Scientist: The target is the protein component of ribonuclease P from Ilumatobacter, and the site spans helices, strands and loops rich in arginine.

Target sequence: MIQRIHGRHAFSTLSRDGRRIRRSSLWCSWCPQPSSNATRVAYSIGRACGPAVTRNRLRRRLREIVRHLDQREPLPPGLLLIGAKPTATELTFDQLRTEIEQLLRAATSTPTST

Starting minibinder: MSREEREEYKARLAELLAEIIARDNGKEEEAADQAEFLASQIASGNPDDAEFGAERFRGLLTEEEKRALEEAREDSERYIELMIRFAERLLQ

Here is the predicted structure of the unmutated complex.
């Protein structure tokens, strides 16, 4: 289940314990919380990525991709902050999805068990 | 730099970054808490963490400012001080 990150304690946990992954257009910080019942997500998209319309479109596309990936194979419970570099706005939806898949696979190290 | 001075610099940086994020039309979830996260990365004392934390803002910096950060990569105290100065400029 995908939820939003809430509260200062969650971001402190990410800062202290988060695994950090960088790719060409995206980055993330991931901290597993095996006793939680949710994957809690936030997005960091700064104005270096462009005007507000562009940033909001990118944010919506990232949310859609994460939601769809969780529906196909539930993400492990934890805290996830996803950030975008300016080049992310130039990607097609499929390119963006591929990079998110690679990013999450690297971050979560989730086994492909059945 | 003392531990107390580092915490003061981190807190100041978080305040500045929160304002920068808020000026991005307030679309970021948990903007103040994201600023604290990013400031903590920048102030961690680890060069890779500092670069990770600064990544969101690099596109707003001049080439001279980016060069100064690169030259300060192994000097965490100077890196934090530069980021505060650059954040102050971005808010002018």
């Amino acid at each position: 289940m995908i939820q939003r990150i809430h509260g200062r304690h969650a971001f402190s946990t990410l800062s202290r314990d988060g695994r950090r992954i960088r790719r060409s257009s995206l980055w993330c910080s991931w901290c597993p919380q095996p006793s939680s019942n949710a994957t809690r997500v936030a997005y960091s998209i700064g104005r270096a990525c462009g005007p507000a319309v562009t940033r909001n479109r990118l944010r919506r596309r990232l949310r859609e991709i994460v939601r769809h990936l969780d529906q196909r194979e539930p993400l492990p419970p934890g805290l996830l902050l996803i950030g975008a570099k300016p080049t992310a706005t130039e990607l097609t939806f499929d390119q963006l999805r591929t990079e998110i898949e690679q990013l999450l696979r690297a971050a979560t190290s989730t086994p492909t068990s059945t | 730099m003392s531990r107390e001075e580092r915490e003061e610099y981190k807190a100041r940086l978080a305040e500045l970054l929160a304002e920068i994020i808020a000026r991005d039309n307030g679309k970021e979830e948990e903007a103040a808490d994201q600023a604290e996260f990013l400031a903590s990365q920048i102030a961690s004392g680890n060069p890779d963490d500092a670069e990770f934390g600064a990544e969101r803002f690099r596109g707003l910096l001049t080439e001279e400012e980016k060069r100064a950060l690169e030259e300060a990569r192994e000097d965490s105290e100077r890196y934090i001080e530069l980021m505060i100065r650059f954040a102050e400029r971005l808010l002018q």

Colleague: Every structure and outcome here is predicted, with no measured affinity behind it.

Scientist: What does the binder substitution R56L do?

Colleague: R56 hydrogen-bonds to target S44 and touches G46. Leucine is predicted to be tolerated, and the start remains our baseline. It rests against target I45 and G46, perhaps offsetting the lost bond.

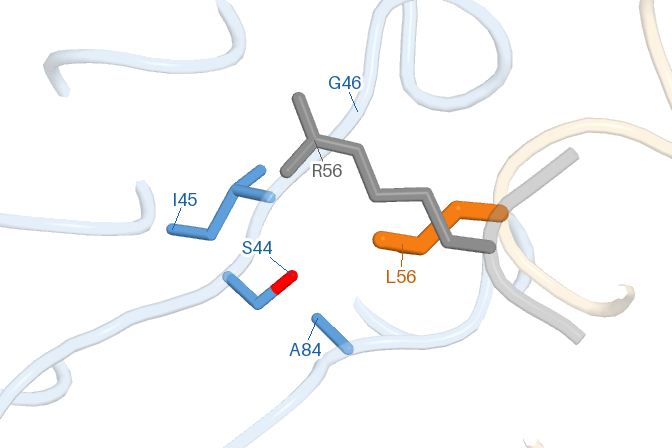
R56L beside target S44, I45 and G46, with the old side chain gray, the new orange and target residues blue. Throughout, dashed lines are the polar contacts of just the one model drawn; the discussion ignores those that don't recur across predictions.

Scientist: And R23Y/N25M?

Colleague: The originals only graze target R47 and R55, respectively. This candidate ranks lower and has no reliable pose, which such faint contacts don't explain.

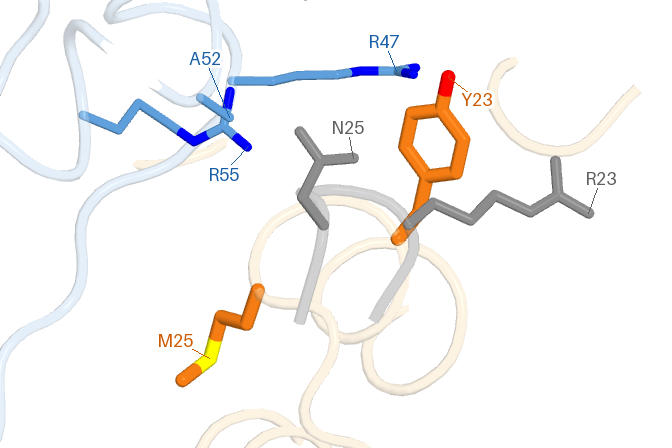
R23Y/N25M near target R47, A52 and R55.

Scientist: What about Q34S/E36A, in helix 2?

Colleague: Q34 touches target F11 and hydrogen-bonds to S44 and the Y43 backbone, while E36 pairs with target R8. The candidate is predicted to bind worse. Its placement is uncertain, but losing either polar link could matter.

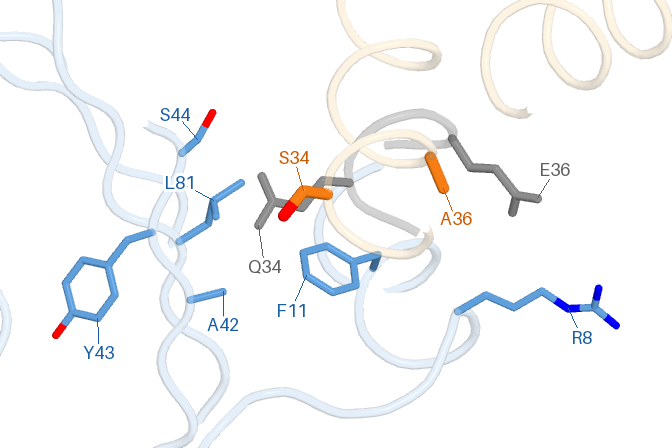
Q34S/E36A with target R8, F11, Y43 and S44.

Scientist: How does Q41L/E55M fare?

Colleague: Q41 hydrogen-bonds to target S15 and R20, and E55 lies against target K85. This is expected to be a much stronger binder and becomes the baseline. L41 now packs against target S15 and R20, and M55 against target R22 and W27. Nonpolar packing probably helps, though neither substitution can be credited alone.

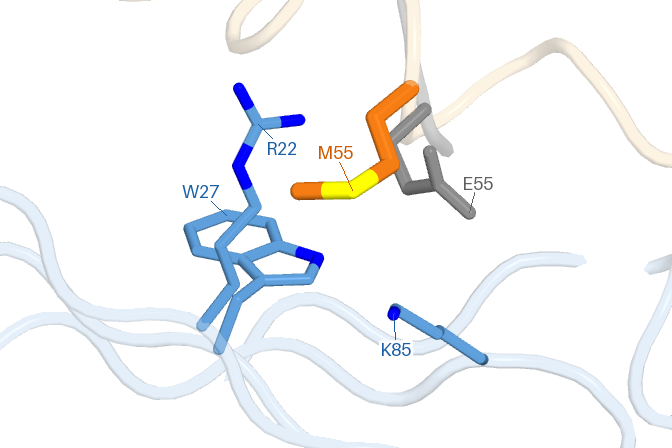
E55M among target R22, W27 and K85.

Scientist: And S40Y/F52Q?

Colleague: S40 brushes target S15, and F52 lies on target R20 and W27. The candidate ranks far lower, without a dependable pose. Losing the phenyl ring or crowding by tyrosine could be responsible.

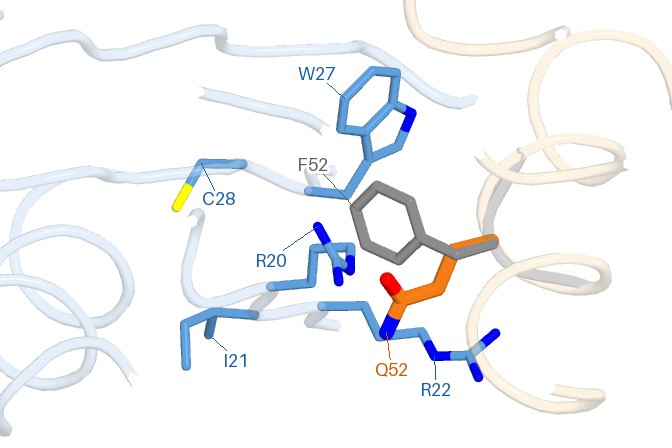
F52Q, overlaid on the earlier design's pose, near target R20 and W27.

Scientist: What happens with L41E/L60F?

Colleague: L41 contacts target S15 and R20, and L60 contacts target R47 and A48. The pair is predicted to be very damaging. No trustworthy pose emerges, but charge at 41 or bulk at 60 may spoil the packing.

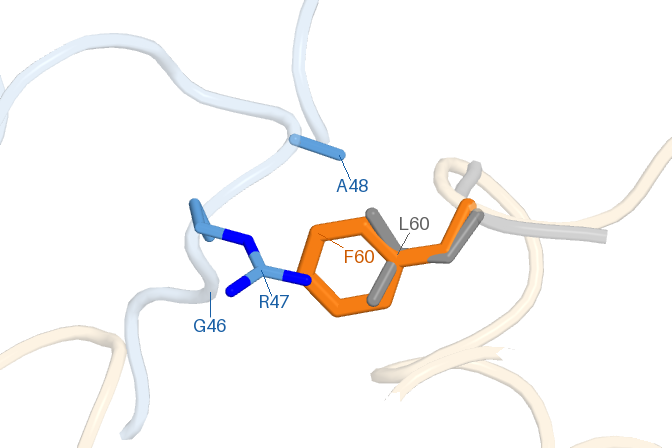
L60F beside target G46, R47 and A48.

Scientist: And Q34V/F52W?

Colleague: Q34 bonds to target Y43 and S44, while F52 covers target R20 and W27. This candidate is predicted to bind much worse. W52 still meets that patch, plus target R22, but V34 keeps only its contact with target F11. Valine's side chain cannot hydrogen-bond, a plausible cost, though tryptophan may contribute.

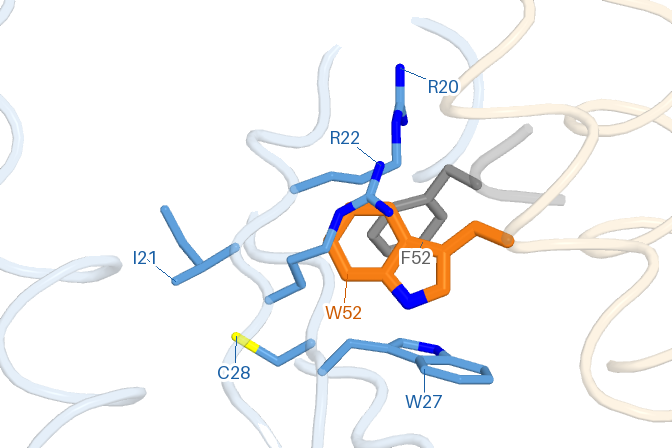
F52W with target R20, R22 and W27.

Scientist: What about A14R/L60D?

Colleague: A14 has no stable target contact, and L60 leans on target R47 and A48. The candidate ranks lower. R14 finds no steady partner, D60 scarcely reaches the target loop, and binder D24 loses target G46. That loop seems to prefer nonpolar packing at 60, even over an opposite charge.

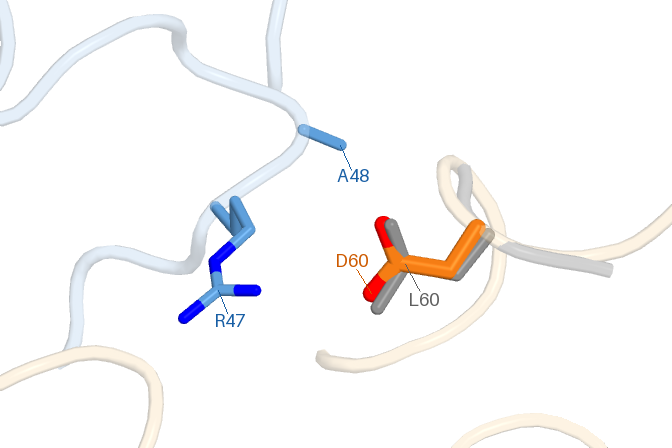
L60D near target R47 and A48.

Scientist: And D49S/R56Y, in helix 3?

Colleague: D49 forms a salt bridge with target R20, and R56 bonds to target S44. A much weaker binder is expected. S49 makes only a hydrogen bond to target R20, and Y56 sits against target G46. Since leucine is tolerated at 56, I suspect the lost bridge or tyrosine's bulk.

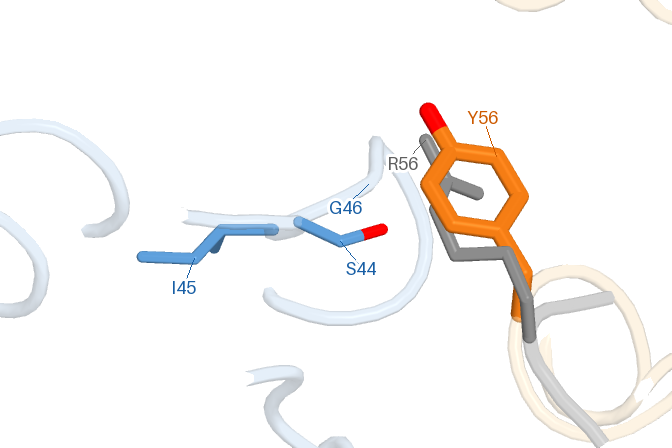
R56Y alongside target S44, I45 and G46.

Scientist: How about F52Q/L90V?

Colleague: F52 rests on target R20 and W27, and L90's backbone bonds to target R47. By the model, this candidate is far less likely to bind, and its pose is unresolved. Both candidates containing F52Q suffer, suggesting the ring matters, although neither isolates it.

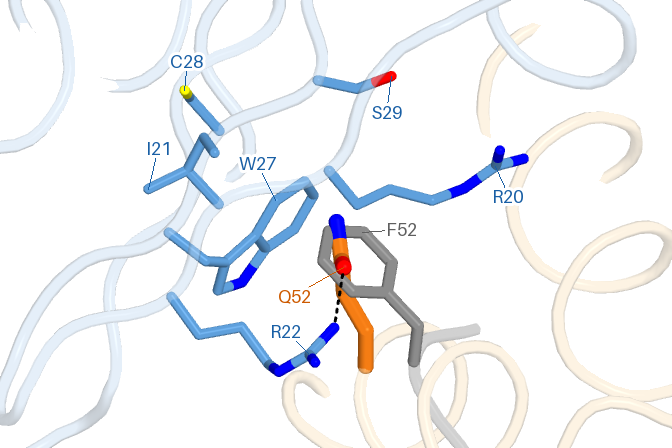
F52Q beside target R20, R22 and W27.

Scientist: And L41Y alone?

Colleague: L41 fits against target S15 and R20. Tyrosine is predicted to be very damaging, leaving no convincing pose. The space probably cannot accommodate a large, rigid ring.

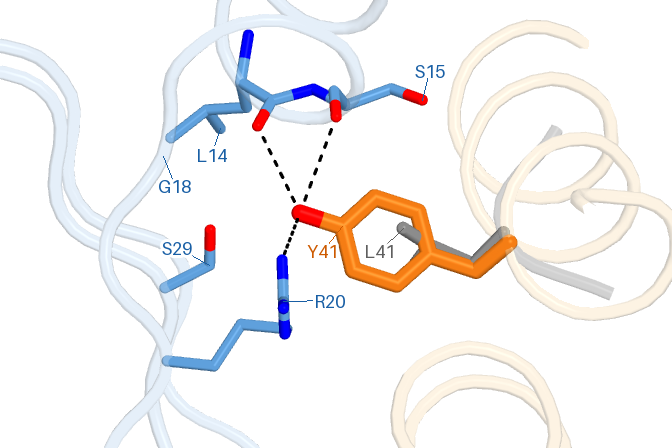
L41Y among target L14, S15 and R20.

Scientist: What does L38F do?

Colleague: L38, in helix 2, makes no lasting target contact. The candidate ranks far higher and becomes the baseline. F38 reaches target W27, and this aromatic packing apparently outweighs binder Q34 losing its bond to target S44. Binder D33 also gains contact with target G7.

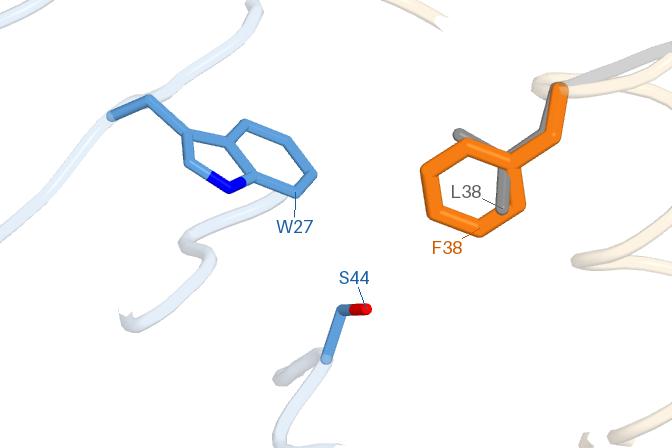
L38F with target W27 and S44.

Scientist: And R56V/L60R?

Colleague: R56 bonds to target S44, and L60 touches target R47 and A48. The pair is predicted to bind worse. V56 has no steady partner, while R60 keeps the packing but brings positive charge near target R47. Repulsion and the lost bond may both count.

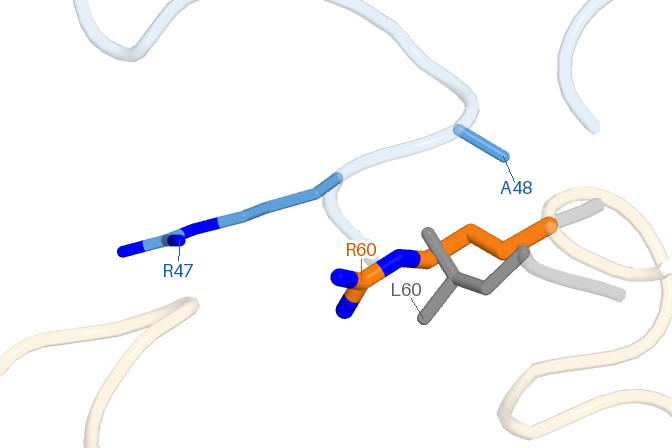
L60R next to target R47 and A48.

Scientist: What about F38V/R56L?

Colleague: F38 meets target W27, and R56 bonds to target S44. This ranks far lower. V38 falls short of the target, although L56 now touches target W27. Because R56L alone is tolerated in the starting design, the missing ring is the likelier cause.

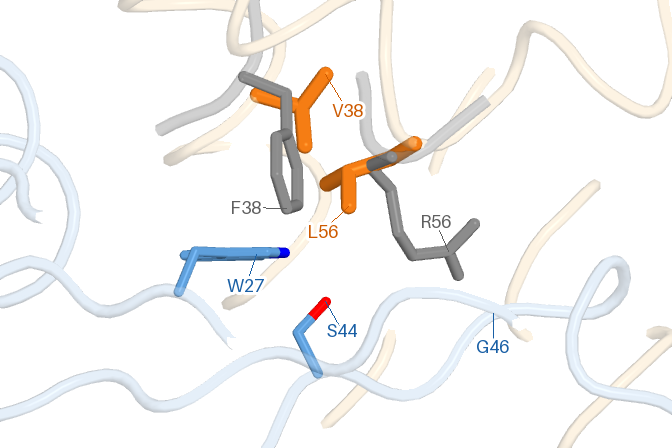
F38V/R56L with target W27, S44 and G46.

Scientist: And A14R/K27D?

Colleague: A14 lacks a steady contact, and K27, in a loop, sits near the similarly charged target R4. The pair is predicted to be advantageous and joins the baseline. D27 only skims target R4, while R14 approaches target R8, another like-charge pairing. Relieving repulsion at 27 may explain the gain, as may added hydrogen bonds from binder D33 and L90 to target R8 and R47, but neither substitution appears alone.

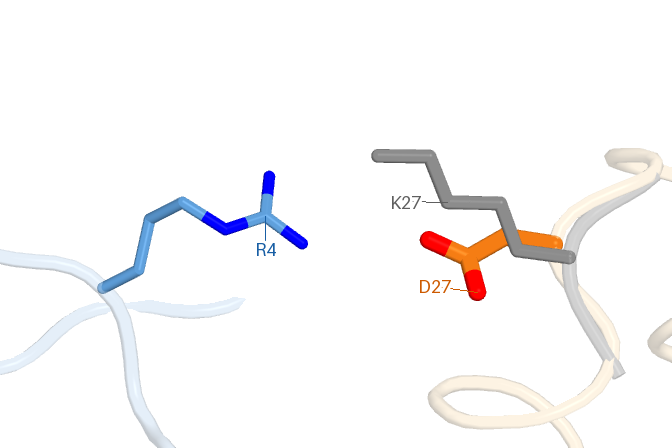
K27D near target R4.

Scientist: How does D27E/F52L fare?

Colleague: D27 grazes target R4, and F52 spans target R20, R22 and W27. A weaker binder is expected. E27 has no stable contact, and L52 keeps the same neighbours, but binder M55 slips from target W27 toward K85. Leucine may support this cluster less well than a flat ring.

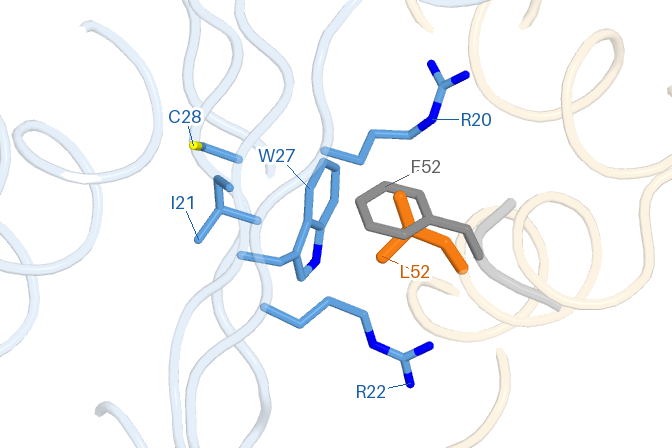
F52L against target R20, R22 and W27.

Scientist: And E51A/G59P?

Colleague: E51 forms a salt bridge with target R22, and G59 lightly touches target A48. The candidate ranks about level, so the baseline stays. A51 hardly reaches target R22, while P59 packs against target A48 and P86, possibly compensating for the bridge.

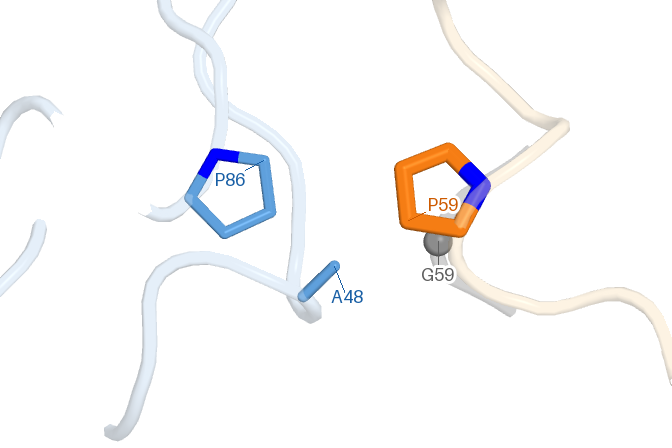
G59P beside target A48 and P86.

Scientist: Which design is best overall?

Colleague: The one carrying A14R/K27D/L38F/Q41L/E55M. It is predicted to bind far better than the start, with a confidently modelled interface.

Its sequence: MSREEREEYKARLRELLAEIIARDNGDEEEAADQAEFFASLIASGNPDDAEFGAMRFRGLLTEEEKRALEEAREDSERYIELMIRFAERLLQ

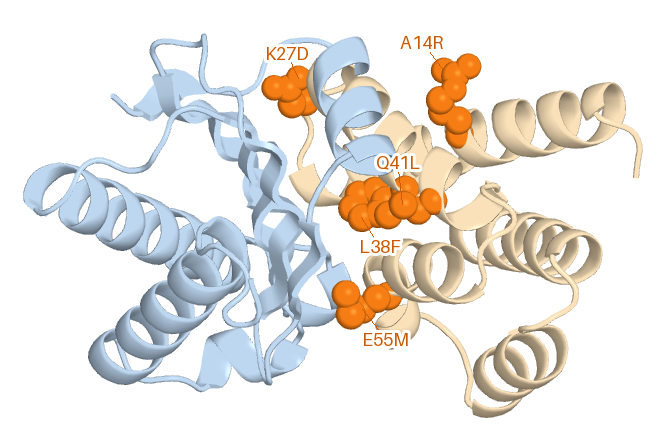
The final complex, with the target pale blue, the binder pale orange and side chains differing from the start as orange spheres.

Scientist: So what does this target want from a binder?

Colleague: The predictions favor a well-fitted nonpolar centre on binder helices 2 and 3. Phenylalanines at 38 and 52 and methionine at 55 gather around target W27, and leucine at 41 lies against target S15 and R20. Binder F37, never varied, covers the patch around target F11 and L14. Leucine at 60 suits the target's R47 and A48.

Around that centre, they favor acidic side chains facing arginines, with binder D24 at target R47 and binder D49 at target R20, plus a hydrogen-bonding glutamine at 34. They disfavor tyrosine at 41 and, judging from paired substitutions, charge at 41 or 60, a ring at 60, lysine at 27, and replacing phenylalanine at 38 or 52.